# Side-chain preferences of a minibinder against a GyrI-like domain

A binder for this site has to cover a spread of aromatic, methionine and proline side chains while accommodating the carboxylates and backbone polar groups that lie among them. Burying nonpolar surface is generally favorable, but burying a polar group without a partner is costly, so shape and chemistry must be matched together. The target is a GyrI-like domain-containing protein from Actinomycetota, and the binder is a helical miniprotein of 63 residues.

Target sequence: MDAAPTTEPSLIDTDEVTTAVVHGVVPMAEIVAFFDSSFSEVAAALADQGIAPAGPAFARYAGPPGATADLEVGFPTHDPVSPHGEVRPGSLPAARVARTVHAGGFDGLGEAWASLGAWIDAQGLTPGPDLWEVYVTEPTPDMDPADLRTELSWTVRSA

Starting binder sequence: HNYYFPVAIGAAQFYAAAKKQPKGKEYIERFKELLKDYDDYSEEEQEEVFDALVALQKEIYSQ

A model of the two together, with the target as the first chain:
Amino acid sequence: MDAAPTTEPSLIDTDEVTTAVVHGVVPMAEIVAFFDSSFSEVAAALADQGIAPAGPAFARYAGPPGATADLEVGFPTHDPVSPHGEVRPGSLPAARVARTVHAGGFDGLGEAWASLGAWIDAQGLTPGPDLWEVYVTEPTPDMDPADLRTELSWTVRSA
Amino acid sequence: HNYYFPVAIGAAQFYAAAKKQPKGKEYIERFKELLKDYDDYSEEEQEEVFDALVALQKEIYSQ
């Protein structure tokens, strides 16, 4: 009967997911400009090619970001996008992942990721090289931000 | 303290929300301005930027 802000993490094996993405290694000061240009470019390429997104937008990081972020942003697709500008076909890996869902806005999202990392350690596993977040809810102007949901996935390795 | 991870993650969620708003471009430009010299900021200034981004996200949903 309760709506927990973060679900109990679970360990799952994922299938490979085809994606359409822009990849960048970006300084933190440029990260918003990167999202702005990249999500717009992916959406335009998919529309021009008649490809519907197969699910919500996502961002994948090659390891936790520091002063620079090594990331891909885009959408899952059923059909691979043809390369256009910076847009490329890509994939989210078939992998063993620790997964949870965060409820709310981004002021608790960093803590949700930290808790997921701590949970991986508590399972006797080692965090792997890839993390991604899927923006499950479609934001609307009148939405309560407490209703936002973000799915967090972090690959794992044996200790 | 690592304010890069929360800001990077928050930026993506913020952008996704802002693009659905009538004034999304204005919110995105305000976000960019907050991050303009981020690598030159002290840790305390980076924390202030994060707090400002949280406030900006709340503003998006209050209109």

All structures and binding effects described here are computed estimates that experiments have yet to confirm. Each trial mutates the running best, initially the starting design, and is compared with it.

## 1. Q13H and I60M

Q13H in helix 2, combined with I60M in helix 4, leaves predicted binding about the same. Binder H13 keeps the glutamine's hydrogen bond to target T150 and its packing against G105 and F106. It gives up a hydrogen bond to the target F106 backbone and gains contact with L109. Binder I60 only grazes target P141, and M60 has no lasting partner. Neither mutation is kept.

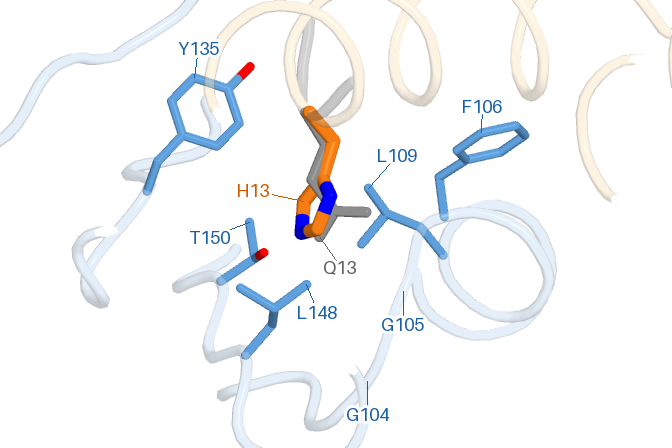
Q13H near target G105, F106, L109 and T150, with the old side chain gray, the new one orange and target residues blue. Dashes in these pictures mark polar contacts in a single prediction; the text follows the consensus of the predictions, so the two can differ.

## 2. D39N

With D39N in helix 3, the modelled interaction is essentially unchanged. The binder's aspartate lies at the fringe of target P27, M28 and A67, whereas asparagine, whose amide can both donate and accept, hydrogen-bonds to the backbone of target M28, A29 and A67. These added bonds bring no evident advantage, and the starting design remains the running best.

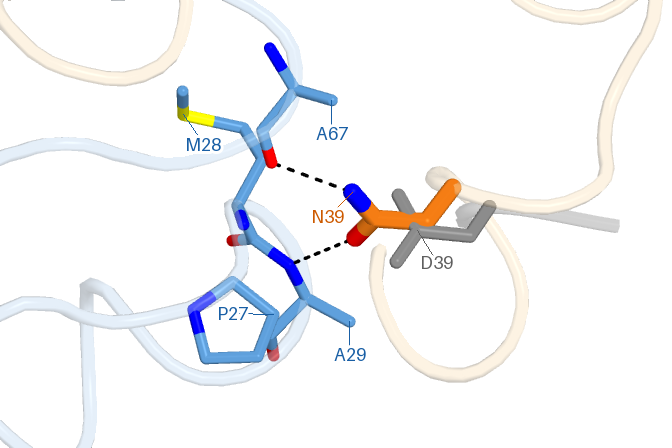
D39N beside target P27, M28, A29 and A67.

## 3. D39F

Placing phenylalanine at the same helix 3 position, D39F, is predicted to impair binding. The complex cannot be modelled with confidence, so no new contacts can be assigned. A bulky ring may fit poorly where the aspartate skirts target P27, M28 and A67, a spot that accepts the similarly sized asparagine. The mutation is dropped.

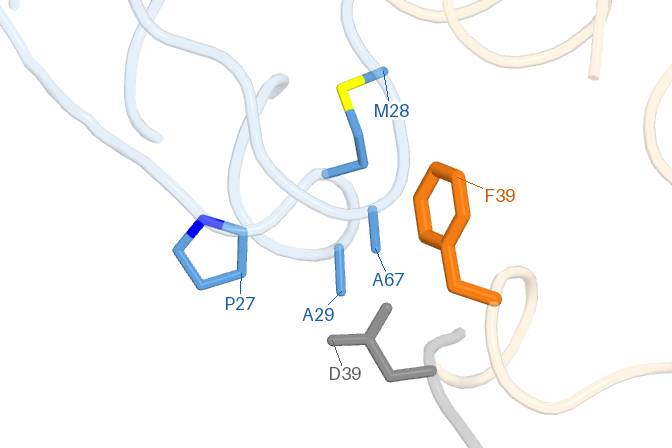
D39F with target P27, M28, A29 and A67.

## 4. I9M

I9M, in the loop between helices 1 and 2, is predicted to improve binding. Isoleucine rests against target L109, W113 and E133, while methionine keeps W113 and exchanges the others for target Y61 and P65. Its longer, unbranched chain plausibly fits better among these rings. Elsewhere, binder Y15 picks up target V32, and binder K32 leaves target V32 and A33. This variant becomes the running best.

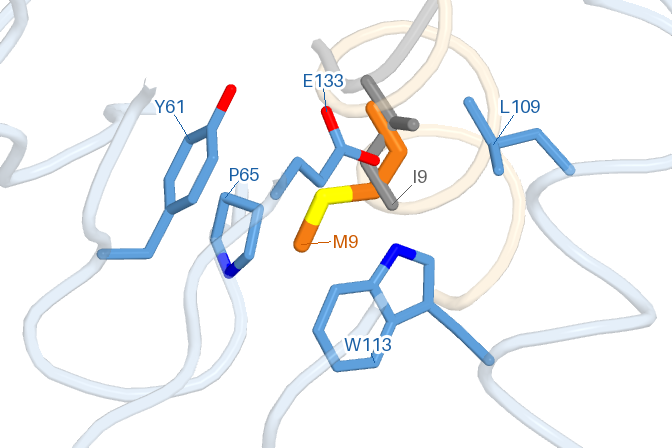
I9M among target Y61, P65, L109, W113 and E133.

## 5. Y61V

The binder mutation Y61V, near the end of helix 4, is expected to reduce affinity. Tyrosine spans target M143, P145 and L148, but valine reaches only P145. Poorer coverage of this nonpolar patch is the likely cost, despite new contacts from binder P6 to target G110 and binder K32 to target A33. Tyrosine stays.

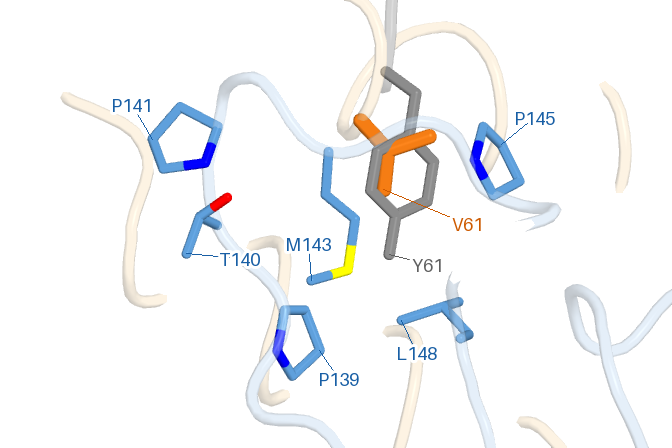
Binder Y61V near target P141, M143, P145 and L148.

## 6. G10N

The modelled interaction gets weaker with G10N, in the loop before helix 2. Glycine makes only glancing contact with target F106 and L109, whereas asparagine lies against F106 and hydrogen-bonds to its backbone. Binder Q13 then packs against that ring too, but loses its backbone partners at target G104 and F106 and its contact with G105. The added side chain may crowd Q13 or strain a turn suited to glycine, and it is not retained.

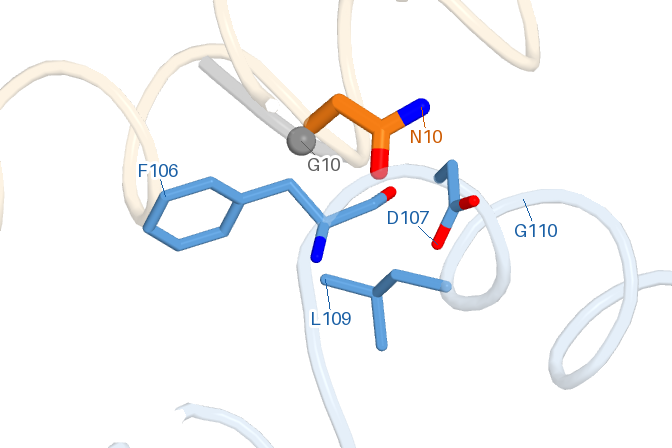
G10N alongside target F106, D107, L109 and G110.

## 7. Q13H and Y41L

Q13H in helix 2, now paired with Y41L in the loop after helix 3, underperforms in silico. Histidine keeps the hydrogen bond to target T150 and meets Y135, but loses G105 and the bonds to the G104 and F106 backbone. Binder position 41 has no persistent target contact in either form. Since Q13H appears in a neutral pair in trial 1, the cost could come from Y41L or from the changed background. Both are discarded.

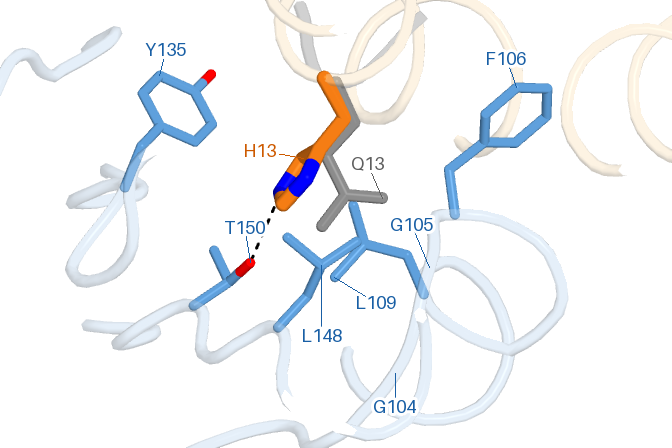
Q13H with target G104, G105, F106, Y135 and T150.

## 8. Y15R and K20L

Together, the helix 2 mutations Y15R and K20L are predicted to destabilize the complex severely. In the running best, binder Y15 lies against target V32, F35 and D36 and hydrogen-bonds to D36. Binder K20 forms a salt bridge with target E138 and touches P139 and P141. The variant yields no reliable binding geometry, and this trial cannot divide the loss between the mutations. Neither is carried forward.

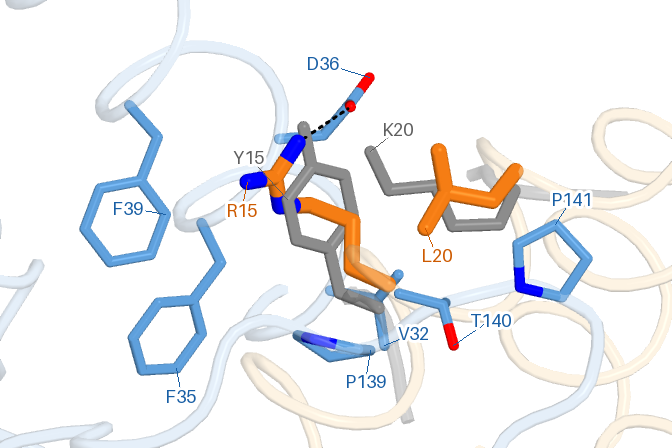
Y15R and K20L near target V32, F35, D36, P139 and P141.

## 9. Y4M

In helix 1, Y4M is predicted to impair binding. Methionine touches the same target residues as tyrosine, namely M28, G66 and A67. Binder P6 gains target G110, and binder K20 loses target P139. The contacts do not clearly explain the result, although a flat ring may cover this surface better than a flexible chain. The running best keeps Y4.

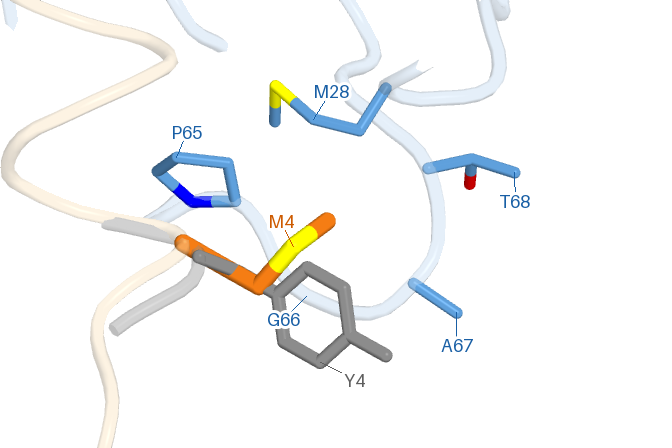
Y4M against target M28, P65, G66 and A67.

## 10. F14L

F14L in helix 2 is expected to enhance affinity substantially. The phenylalanine has no stable target contact, whereas leucine settles against target F106. Binder A17 also gains target P139, Q21 bonds to the target P141 backbone, and K32 regains target V32, while binder Q13, Y15 and K20 shed some contact. The smaller, helix-friendly leucine may let the whole helix seat more comfortably. F14L joins I9M in the running best.

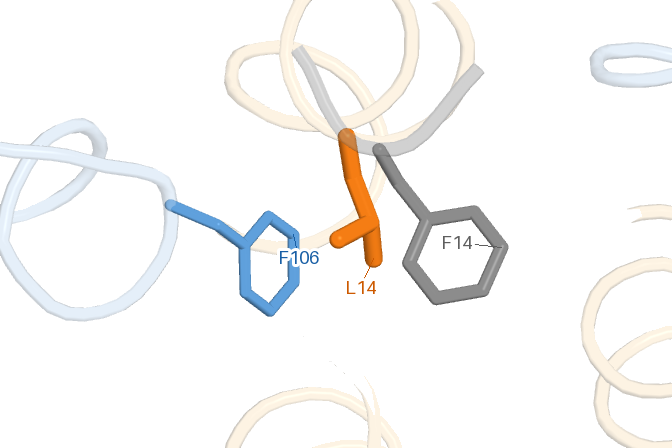
F14L next to target F106.

## 11. K36M

K36M in helix 3 makes no appreciable difference to predicted affinity. Lysine and methionine both merely brush target A29, suggesting that this position is too peripheral for a nonpolar replacement to bury much surface. The mutation is not adopted.

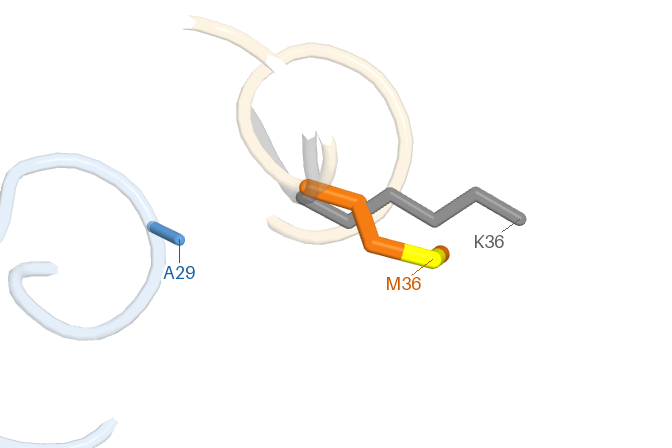
K36M beside target A29.

## 12. A16L and D39N

A16L in helix 2 with D39N in helix 3 outperforms the running best in silico. Alanine touches target P139, while leucine reaches the rings of target F39 and Y135. Binder N39 again bonds to the backbone of target M28, A29 and A67. Binder M9 gains target E133, Y15 gains target F39, and binder K32 replaces K19 in a salt bridge to target D36.

The neutral result for D39N in trial 2 hints that leucine's nonpolar packing matters, but the background differs and A16L is not tested alone. Both mutations are carried forward.

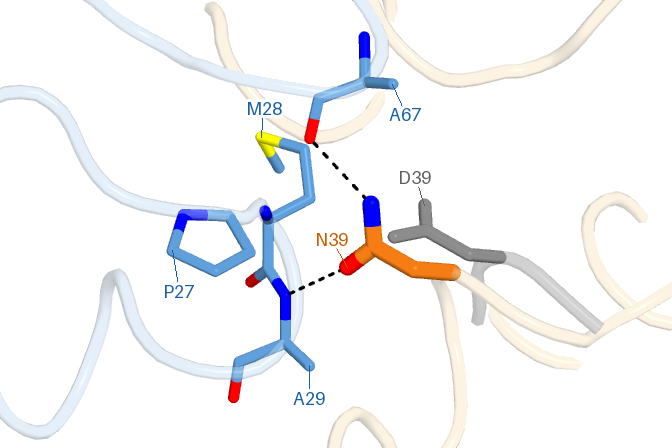
D39N with target P27, M28, A29 and A67.

## 13. L16F and Y61I

Combining L16F in helix 2 with Y61I in helix 4 is predicted to destabilize the complex. Binder F16 retains target F39 and Y135 and adds A57, but binder Y15 loses target F39 and G10 loses its backbone hydrogen bond to target E133. Binder I61, like the earlier valine, holds only target P145. That lost coverage is a plausible cause, though crowding by F16 may contribute. The pair is set aside.

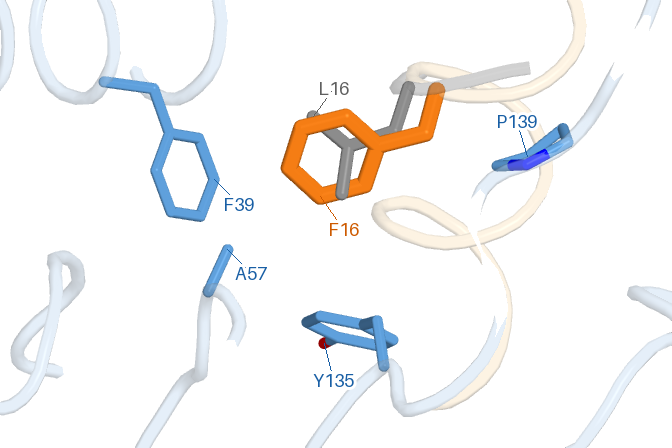
L16F among target F39, A57, Y135 and P139.

## 14. K20A

Predicted binding holds steady with K20A at the end of helix 2. Alanine still touches target P139 but gives up the salt bridge to E138. Binder Q13 also loses target G105 and T150, and A17 loses target P139. The ion pair seems to contribute little, perhaps because its attraction barely repays the cost of shedding water. The running best is unchanged.

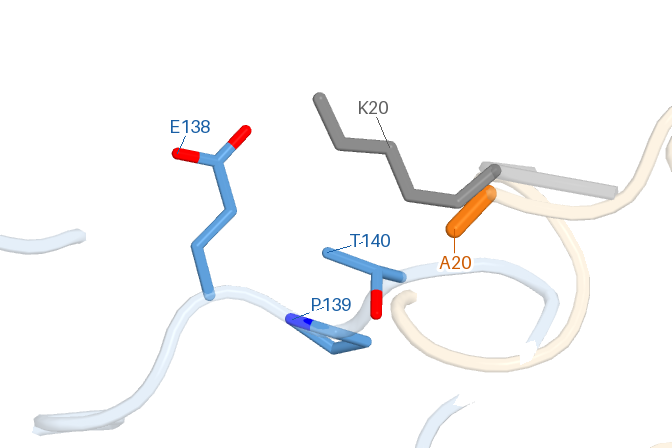
K20A near target E138, P139 and T140.

## 15. F31M

F31M in helix 3 performs on a par with the running best in silico. Either side chain rests on target V32, so an aromatic ring appears unnecessary here. Binder L35 gains target A29 and V32, and K32 packs against target D36, while binder Q13 loses its hydrogen bonds to target F106 and T150. Phenylalanine is retained.

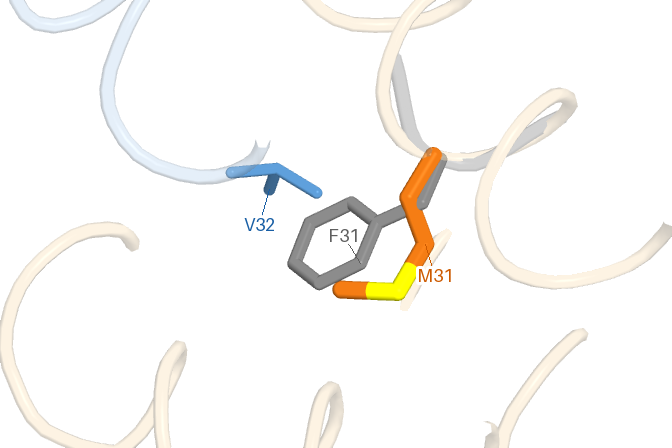
F31M next to target V32.

## 16. Y15R

On its own, Y15R in helix 2 is expected to reduce affinity. Arginine forms a salt bridge with target D36, hydrogen-bonds to its backbone and to S40, and keeps contact with target F39. However, tyrosine's packing against target F35 disappears, as do the contacts of binder M9 and G10 with target E133. The polar gains apparently cannot replace the ring's fit, which may also explain part of the larger loss in trial 8. Y15R is rejected.

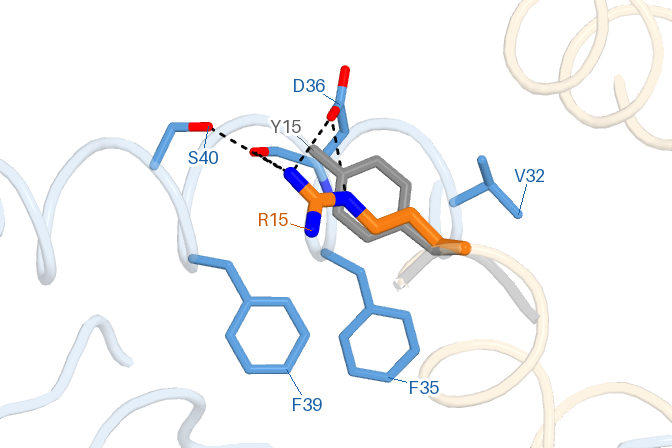
Y15R with target V32, F35, D36, F39 and S40.

## 17. F50M

The helix 4 mutation F50M has little effect on the modelled interaction. Methionine takes over the contact with target F106, although binder V54 loses its own contact with that ring. Either nonpolar side chain seems adequate, and the running best keeps F50.

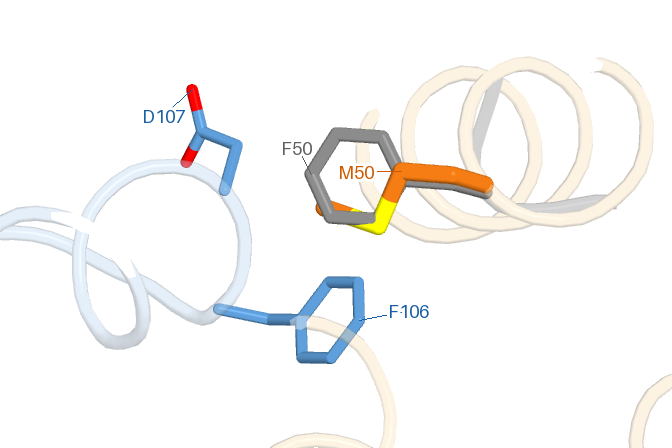
F50M beside target F106 and D107.

## 18. A12G

A12G in helix 2 leaves expected affinity roughly level. Alanine nestles against target F35, F39 and Y135, whereas glycine only skims F35 and Y135. Binder M9 and G10 also lose target E133, and Q13 loses target G105. The contacts do not explain why these losses are tolerated. Alanine remains in place.

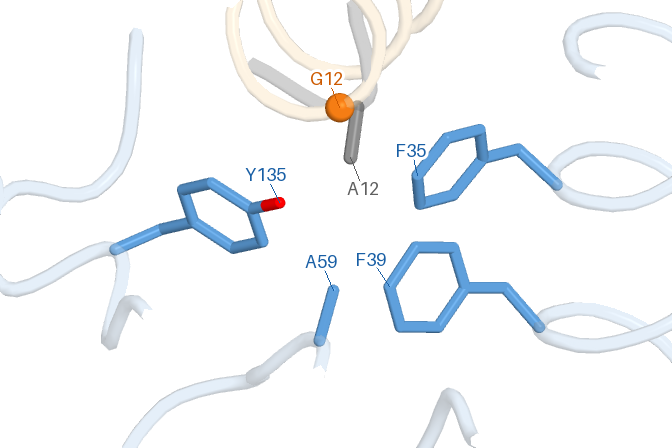
A12G among target F35, F39, A59 and Y135.

## 19. Y4E and L35P

With Y4E in helix 1 and L35P in helix 3, the modelled interaction gets much weaker. Glutamate keeps none of tyrosine's packing against target M28, G66 and A67, and proline loses leucine's light contact with target M28, A29, I31 and V32. The binder appears to shift: its Y3 and F5 meet target A114, while its A8 leaves target P65 and its M9 and G10 leave target E133. A charge facing nonpolar surface and a proline within a helix could each be responsible. Neither is kept.

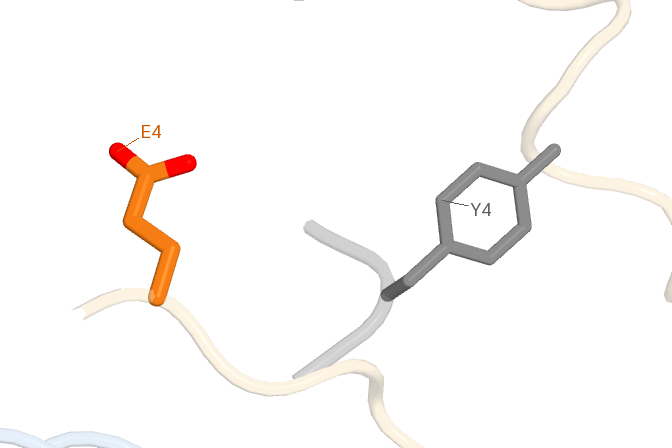
Y4E with the old binder laid onto the new pose and no target residue close enough to be drawn.

## The best design and what the target favors

The best design carries I9M, F14L, A16L and D39N. It is predicted to bind far better than the start, and its interface is modelled with confidence.

Final binder sequence: HNYYFPVAMGAAQLYLAAKKQPKGKEYIERFKELLKDYNDYSEEEQEEVFDALVALQKEIYSQ

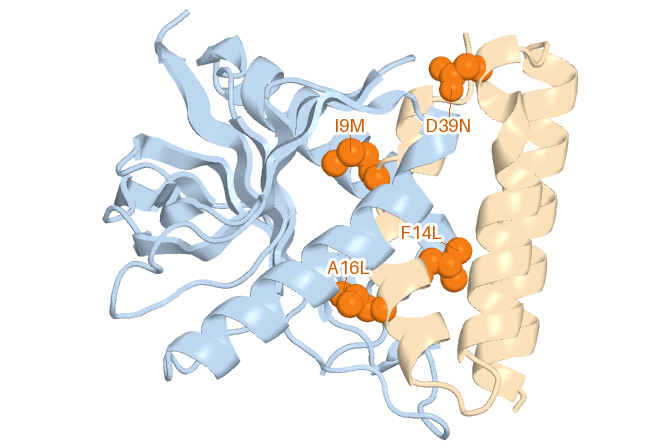
The whole final complex, with the target pale blue, the binder pale orange and the side chains that differ from the start as orange spheres.

The predictions favor aliphatic side chains fitted against the target's aromatic rings. These are methionine at binder position 9 against target Y61 and W113, and leucine at 14 against target F106. Leucine at 16, against target F39 and Y135, is favored in combination with asparagine at binder position 39, which bonds to the target backbone.

They also favor keeping the binder's tyrosines at 4, over target M28, G66 and A67, at 15, against target F35, D36 and F39, and at 61, across target M143, P145 and L148. Glycine is preferred to asparagine at binder position 10. There is more latitude at binder positions 31, 36 and 50, which accept methionine, at 20, which accepts alanine, and at 12, which accepts glycine.

The computed results argue against replacing those tyrosines with smaller or charged residues, placing a bulky ring at binder position 39, or combining glutamate at 4 with proline in helix 3. Extra hydrogen bonds and salt bridges alone bring no predicted gain in these trials, so well-fitted nonpolar packing appears to be the better guide.